# Substitutions in a nanobody against a Thermanaerothrix DUF2087 protein

Target, a DUF2087 domain-containing protein from Thermanaerothrix: MELLTSSQFKQRFTALVLSARDWPRRPQDHHVLLISAVVGLDPERSYTEAEINQHLQRWCLHFGQNLPIDHVSLRRYLIDAGYLQRDSAGQTYRRAHGPLSQPFDPEIETLDLEDLIFQAQQEREARRREHTGGAGSR

Starting nanobody (VHH): QVQLVETGGGLVQPGGSLKLSCAASGSISSGYVMGWYRQAPGKQRELVATMARDGSPYSEDSVKGRFTISRDNAKNTVYLQMNSLKPEDTAVYYCNAYRFVRGYQDYWGQGTQVTVSS

Structure prediction before any mutation:
């Protein structure tokens, strides 16, 4: 199984956040969004449900506003895909590396995702101006 | 560093209104997401409303249409206008400022009590 590279993640994540209107059906794109939702979590820490809900609500507000997703569904997707594990008592959550999860370049852990989206928006604006030849650009 | 101080809480009858204020020290302009959370006795702290970095407001369904978040950058202050208050809105209300970055930076105020009681 091939490792998700930092370059692939950046390209797919920004495209999905800026352009997608449905939750992605392609497996790689599904996993790109799920990885983006857990890389802000400390892999050595346990979280209460309230803490996980707050984190995932923030993800939805920042990156998922164009997607038909809420924090409850996102949490379920993360558990089902092996990125998040609920303890046997059902009270705490931790990051996980389940067999269904995609391995990824540790460099992805270091990204500032909001800045990545902001920079990608600026690049799209610049490219749009070049491609339209000034017809609709500013 | 950001320090947040909430004011404007109090006792109000059902159907009444309150306006909460959150004064911030330091810059909270485009760098932070501002939000209001609340915690009722025996319950988990829950999101009420946020203002994104681009100024876009959001309110949870339970308060949508009744509560409005707004911002005055000149006063470095964020507001929560609370209308049509109900007993279930009784809680301590907290102002929050955060950035969605690695290392997770949250700033919380001390909270202000809102009590809705007939």
């Amino acid at each position: 199984m091939e490792l998700l590279t930092s370059s692939q993640f950046k390209q797919r994540f920004t495209a999905l956040v800026l352009s997608a209107r449905d939750w992605p059906r392609r497996p790689q794109d599904h996993h790109v969004l799920l990885i983006s939702a857990v890389v802000g979590l400390d892999p050595e820490r346990s979280y209460t449900e309230a803490e996980i809900n707050q984190h995932l609500q923030r993800w939805c507000l920042h990156f998922g506003q164009n997607l038909p997703i809420d924090h409850v569904s996102l949490r379920r997707y993360l558990i089902d895909a092996g990125y998040l594990q609920r303890d046997s008592a059902g009270q705490t959550y931790r990051r996980a590396h389940g067999p269904l999860s995609q391995p990824f370049d540790p460099e992805i852990e270091t990204l500032d995702l909001e800045d990545l989206i902001f920079q990608a928006q600026q690049e799209r604006e610049a490219r749009r101006r070049e491609h339209t030849g000034g017809a609709g650009s500013r | 560093q950001v320090q947040l101080v909430e004011t404007g809480g109090g006792l109000v009858q059902p159907g009444g209104s309150l306006k909460l204020s959150c004064a911030a020290s330091g810059s909270i302009s485009s760098g932070y997401v501002m939000g209001w959370y609340r915690q009722a006795p025996g319950k988990q702290r829950e999101l009420v409303a946020t203002m994104a970095r681009d100024g876009s407001p959001y309110s949870e369904d339970s308060v949508k249409g009744r509560f409005t978040i707004s911002r005055d950058n000149a006063k470095n202050t964020v507001y929560l206008q609370m209308n049509s208050l109900k007993p279930e809105d009784t809680a301590v209300y907290y102002c929050n400022a955060y950035r969605f970055v690695r290392g997770y930076q949250d700033y919380w105020g001390q909270g202000t009590q809102v009590t809705v009681s007939s």

The target site comprised a helix bearing Q54, R58, W59, L61, H62 and F63, an acidic stretch from E109 to D115, and a loop from V39 to P43. Numbering is sequential along each chain, not by an antibody scheme. All structures and binding effects here were computed, not measured. Each variant was made from the running best, initially the starting nanobody, and compared with it.

## 1. F100G

Binder F100, in CDR3, lay against target H55, R58, W59, H62, F63 and E114. With glycine there, predicted binding was weaker. No reliable pose emerged, plausibly because glycine cannot fill the space the ring occupied.

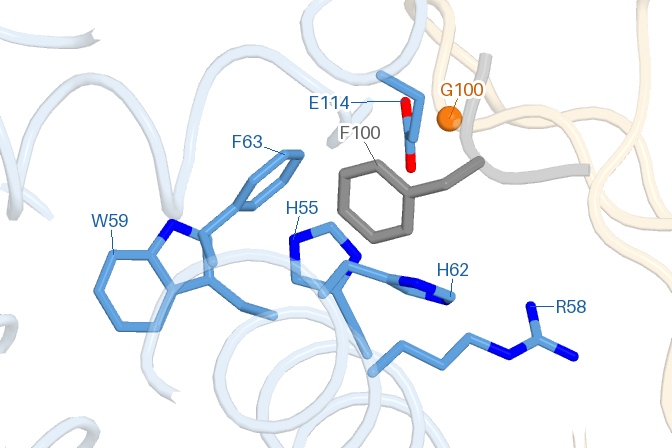
F100G beside target R58, W59, H62 and F63, with the old side chain gray, the new residue orange and the target blue. In every panel, a dashed line is a polar contact in that particular model; the description keeps to bonds found in a majority of the models.

## 2. Y98K

Binder Y98, also in CDR3, rested on target R58 and hydrogen-bonded to H62. Lysine was predicted to weaken binding greatly. The complex could not be modelled with confidence, but losing a ring and placing a positive charge beside arginine probably both hurt.

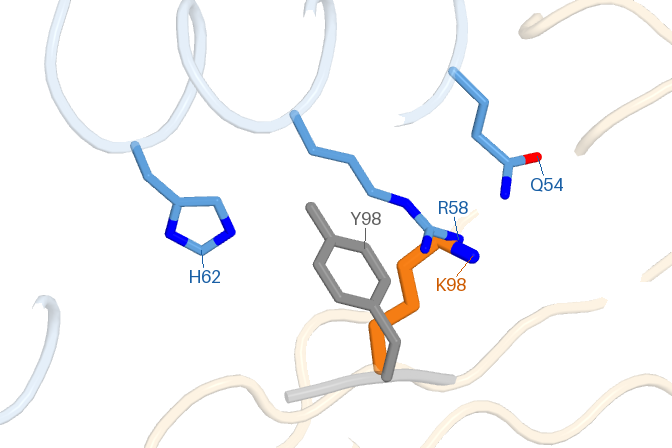
Y98K overlaid on the earlier pose, with target Q54, R58 and H62.

## 3. R102K

The binder's CDR3 residue R102 touched target E109. Lysine left predicted binding about the same and was not kept. It still reached E109, suggesting that either cation served, while binder R53 and D54 gained contacts with target E114 and F118, respectively.

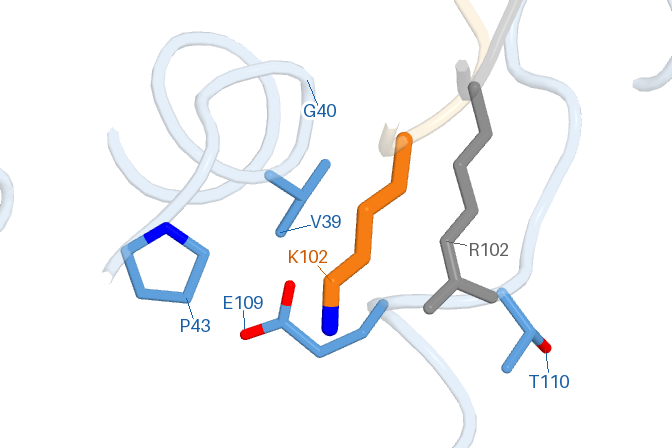
R102K near target G40, P43 and E109.

## 4. N96Y and R99H

In CDR3, binder N96 hydrogen-bonded to target R58, while binder R99 had no consistent partner. Predicted binding was far weaker for the pair, with no dependable pose. Tyrosine may have crowded R58, though neither substitution was tested alone.

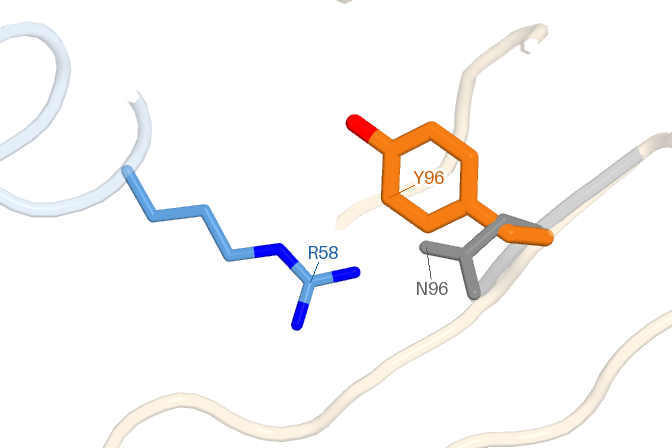
N96Y overlaid on the earlier pose, beside target R58.

## 5. D106E

Binder D106, in CDR3, formed a salt bridge with target R58. Glutamate was predicted to weaken binding and left the pose uncertain. Since the charge was preserved, the extra methylene may have misplaced the carboxylate.

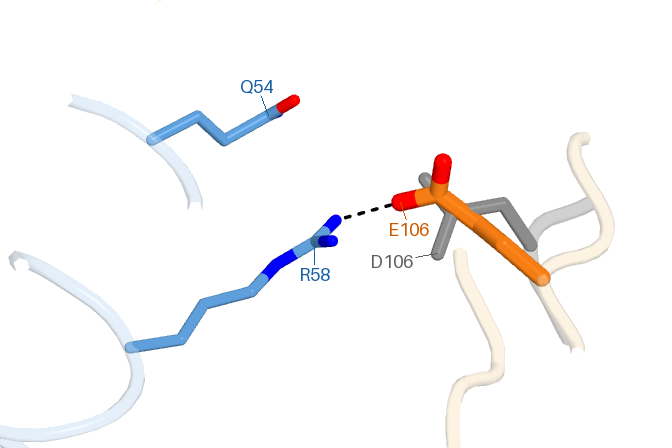
D106E with target Q54 and R58.

## 6. V101H and D106E

This variant combined the same change to the salt bridge with a substitution at binder V101, which grazed target D112. Predicted binding was weaker, and no trustworthy pose was found. D106E alone had already done that, so the histidine's effect remained unclear.

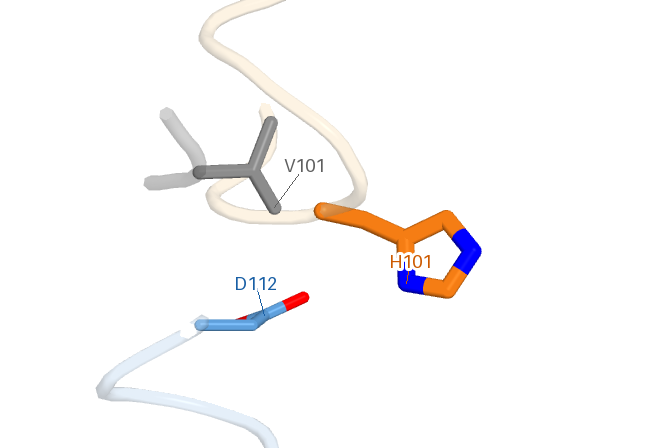
V101H overlaid on the earlier pose, beside target D112.

## 7. V33S and S56T

Binder V33, in CDR1, sat against target H62, while binder S56, in CDR2, made no lasting contact. Predicted binding was far stronger, and both substitutions entered the running best.

S33 only brushed target H62 and E114, and T56 still had no steady partner. Binder R102 now formed a salt bridge with target E109 and touched G40, although it also approached the target's positive R95. A small polar serine may suit the space beside H62 and E114 better than valine, but the gain belonged to the pair.

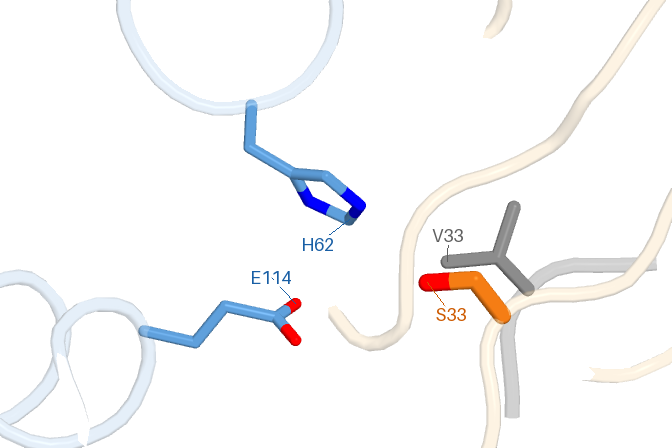
V33S with target H62 and E114.

## 8. Y58K and Y98N

Binder Y58, in CDR2, contacted target L61, while binder Y98 lay across target R58 and H62. Replacing both was predicted to weaken binding sharply.

N98 kept a hydrogen bond to H62 but lost the ring's packing, and K58 scarcely reached L61. Binder Y37 also lost its contact with target Q54, and binder N96 its bond to target R58. Lost packing was a likely cause, though this variant could not apportion the blame.

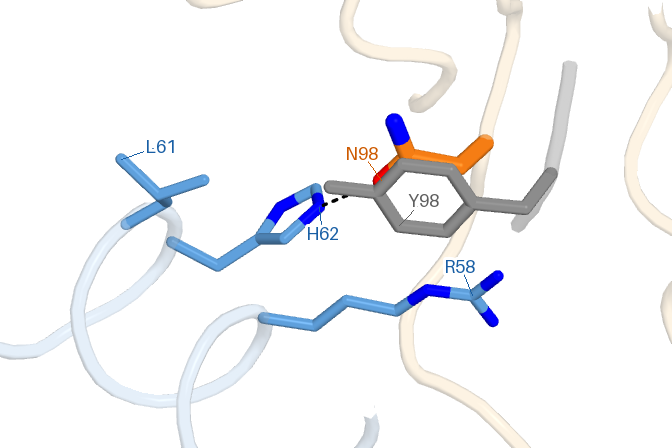
Y98N with target R58, L61 and H62.

## 9. S33Q

Binder S33 had only glancing contact with target H62 and E114. With glutamine, predicted binding was far weaker. Q33 hydrogen-bonded to both, but binder Y98 shifted from target H62 to H55, and binder T50 lost target L61. The longer side chain seemingly displaced its neighbours, a cost that new contacts from binder Y104 to target G40 and Y47 did not repay.

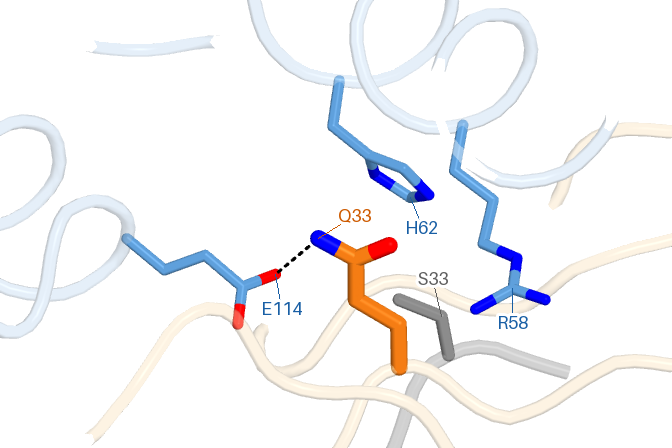
S33Q with target R58, H62 and E114.

## 10. Y98V and D106V

Binder Y98 covered target R58 and H62, and binder D106 paired with R58 and hydrogen-bonded to target Q54. Two valines made predicted binding much weaker. No convincing pose remained, probably because R58 lost both an aromatic neighbour and a countercharge.

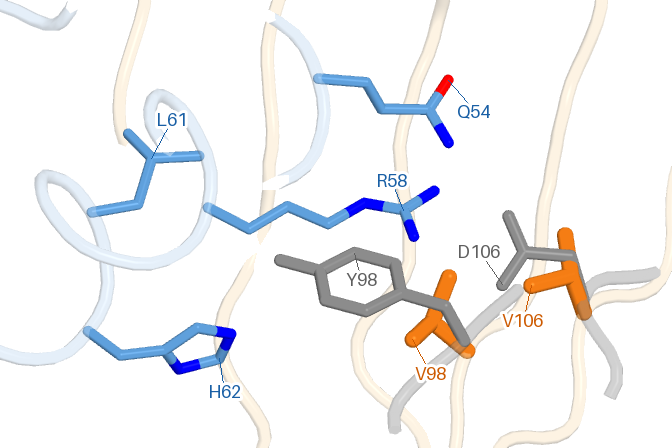
Y98V and D106V overlaid on the earlier pose, with target Q54, R58 and H62.

## 11. R102F

Binder R102 lay along target G40, L41 and P43, salt-bridged to E109 but close to R95. Predicted binding was essentially unchanged with phenylalanine, so arginine stayed. The ring settled on target L41, D42 and P43, and binder R53 gained a salt bridge with target D115. These contacts and reduced repulsion may have offset the lost pairing with E109.

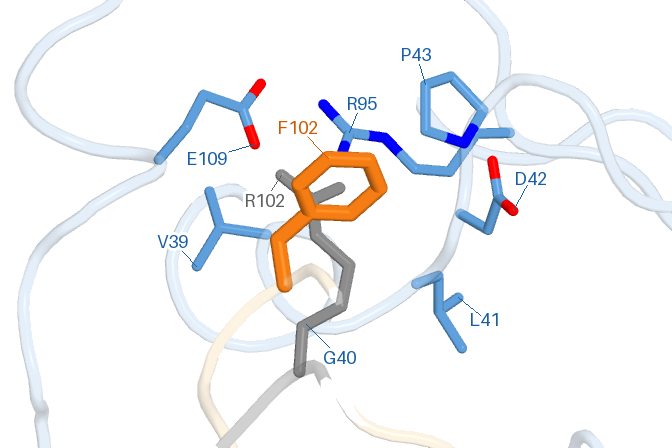
R102F with target L41, D42, P43, R95 and E109.

## 12. F100Y

Binder F100 nestled among target R58, W59, H62, F63 and E114. Tyrosine made little difference to predicted binding and was not retained. It preserved those contacts and hydrogen-bonded to target H55 and, through its backbone, E114. The ring apparently mattered most, with the new bonds perhaps only repaying the cost of taking polar groups out of water.

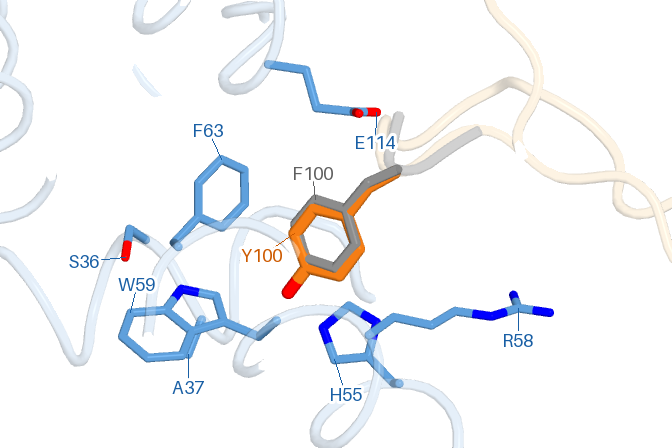
F100Y with target H55, R58, W59, F63 and E114.

## 13. Y98F

Besides lying against target R58 and H62, binder Y98 hydrogen-bonded to the histidine. Removing its hydroxyl was predicted to strengthen binding, and this variant became the running best.

F98 kept the packing while binder T50 took up a hydrogen bond to H62. Binder R53 gained a salt bridge with target D115, though binder N96 lost its bond to target R58. The hydroxyl was likely dispensable because another residue could satisfy H62.

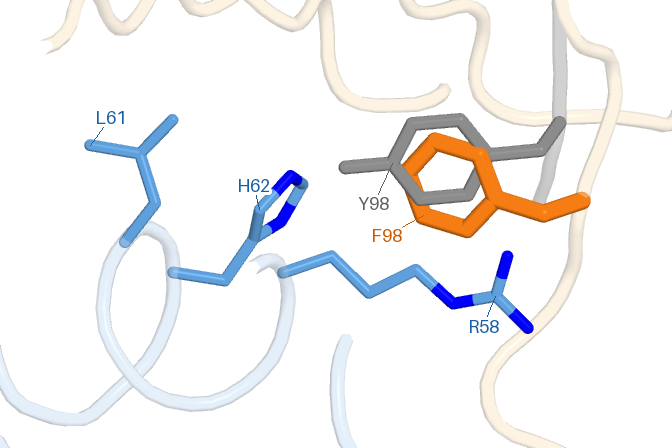
Y98F with target R58, L61 and H62.

## 14. Y58K

Binder Y58 by now touched target L61, H62 and Q65. With lysine, predicted binding was stronger, and the substitution was carried forward.

K58 stayed against L61 and H62, while binder Y37 and N96 gained hydrogen bonds to target R58. A slimmer, flexible side chain may have let the nanobody seat better on the helix. In hindsight, this pointed to Y98N as the problem in variant 8, although the backgrounds differed.

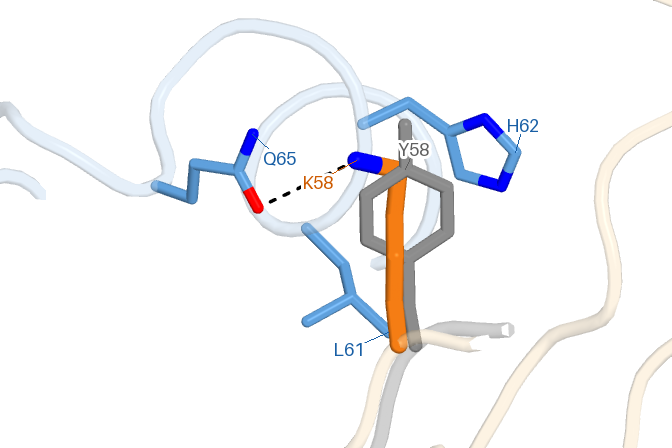
Y58K with target L61, H62 and Q65.

## 15. Y104F

Binder Y104, in CDR3, had no persistent target contact. Phenylalanine was predicted to weaken binding, so tyrosine stayed. F104 found no partner either, so direct contacts did not explain the result. The loop may have shifted: binder G103 gained a backbone hydrogen bond with target G40, while binder R102 lost G40 and L41. Binder Y37 also lost its bond to target R58.

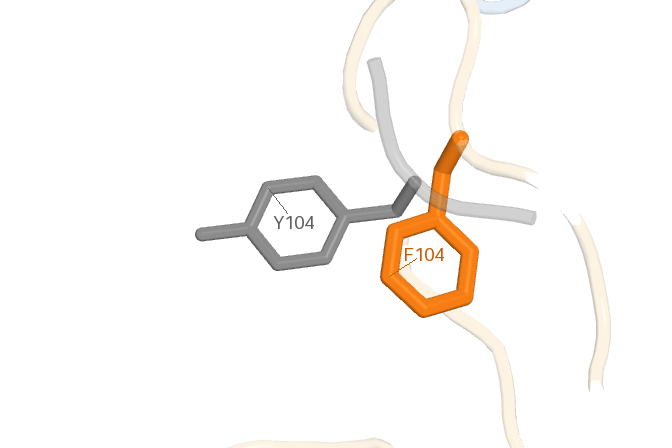
Y104F, with no target residue near enough to draw.

## What this target wants from a binder

The overall best was variant 14, carrying V33S, S56T, Y58K and Y98F, with predicted binding far stronger than at the start.

Final sequence: QVQLVETGGGLVQPGGSLKLSCAASGSISSGYSMGWYRQAPGKQRELVATMARDGTPKSEDSVKGRFTISRDNAKNTVYLQMNSLKPEDTAVYYCNAFRFVRGYQDYWGQGTQVTVSS

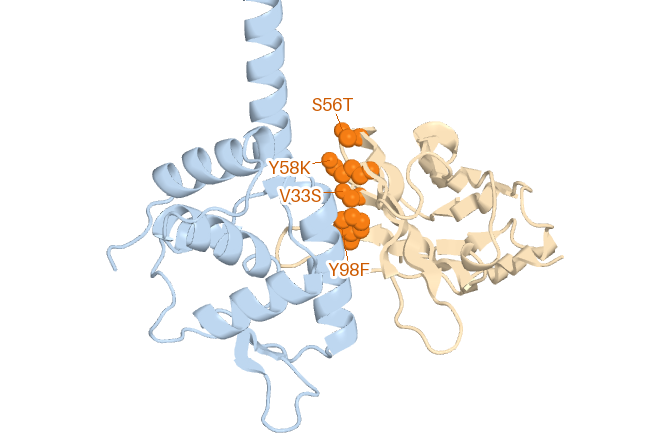
The final complex, with the target pale blue, the binder pale orange and the substituted side chains as orange spheres.

The predictions favored an interface built around target R58 and H62, covered by aromatic rings at binder positions 98 and 100. Phenylalanine did best at 98, while phenylalanine or tyrosine served at 100. Target R58 was further held by binder Y37, N96 and D106, where aspartate was preferred to glutamate.

Around that core, the predictions favored a small serine at binder position 33 (gained together with T56), lysine at 58 and tyrosine at 104. Position 102 tolerated arginine, lysine or phenylalanine.

They disfavored removing either central ring, lengthening the side chain at 33 or 106, and combining N96Y with R99H. An added hydrogen bond was no guarantee of stronger predicted binding, particularly when it disturbed existing packing.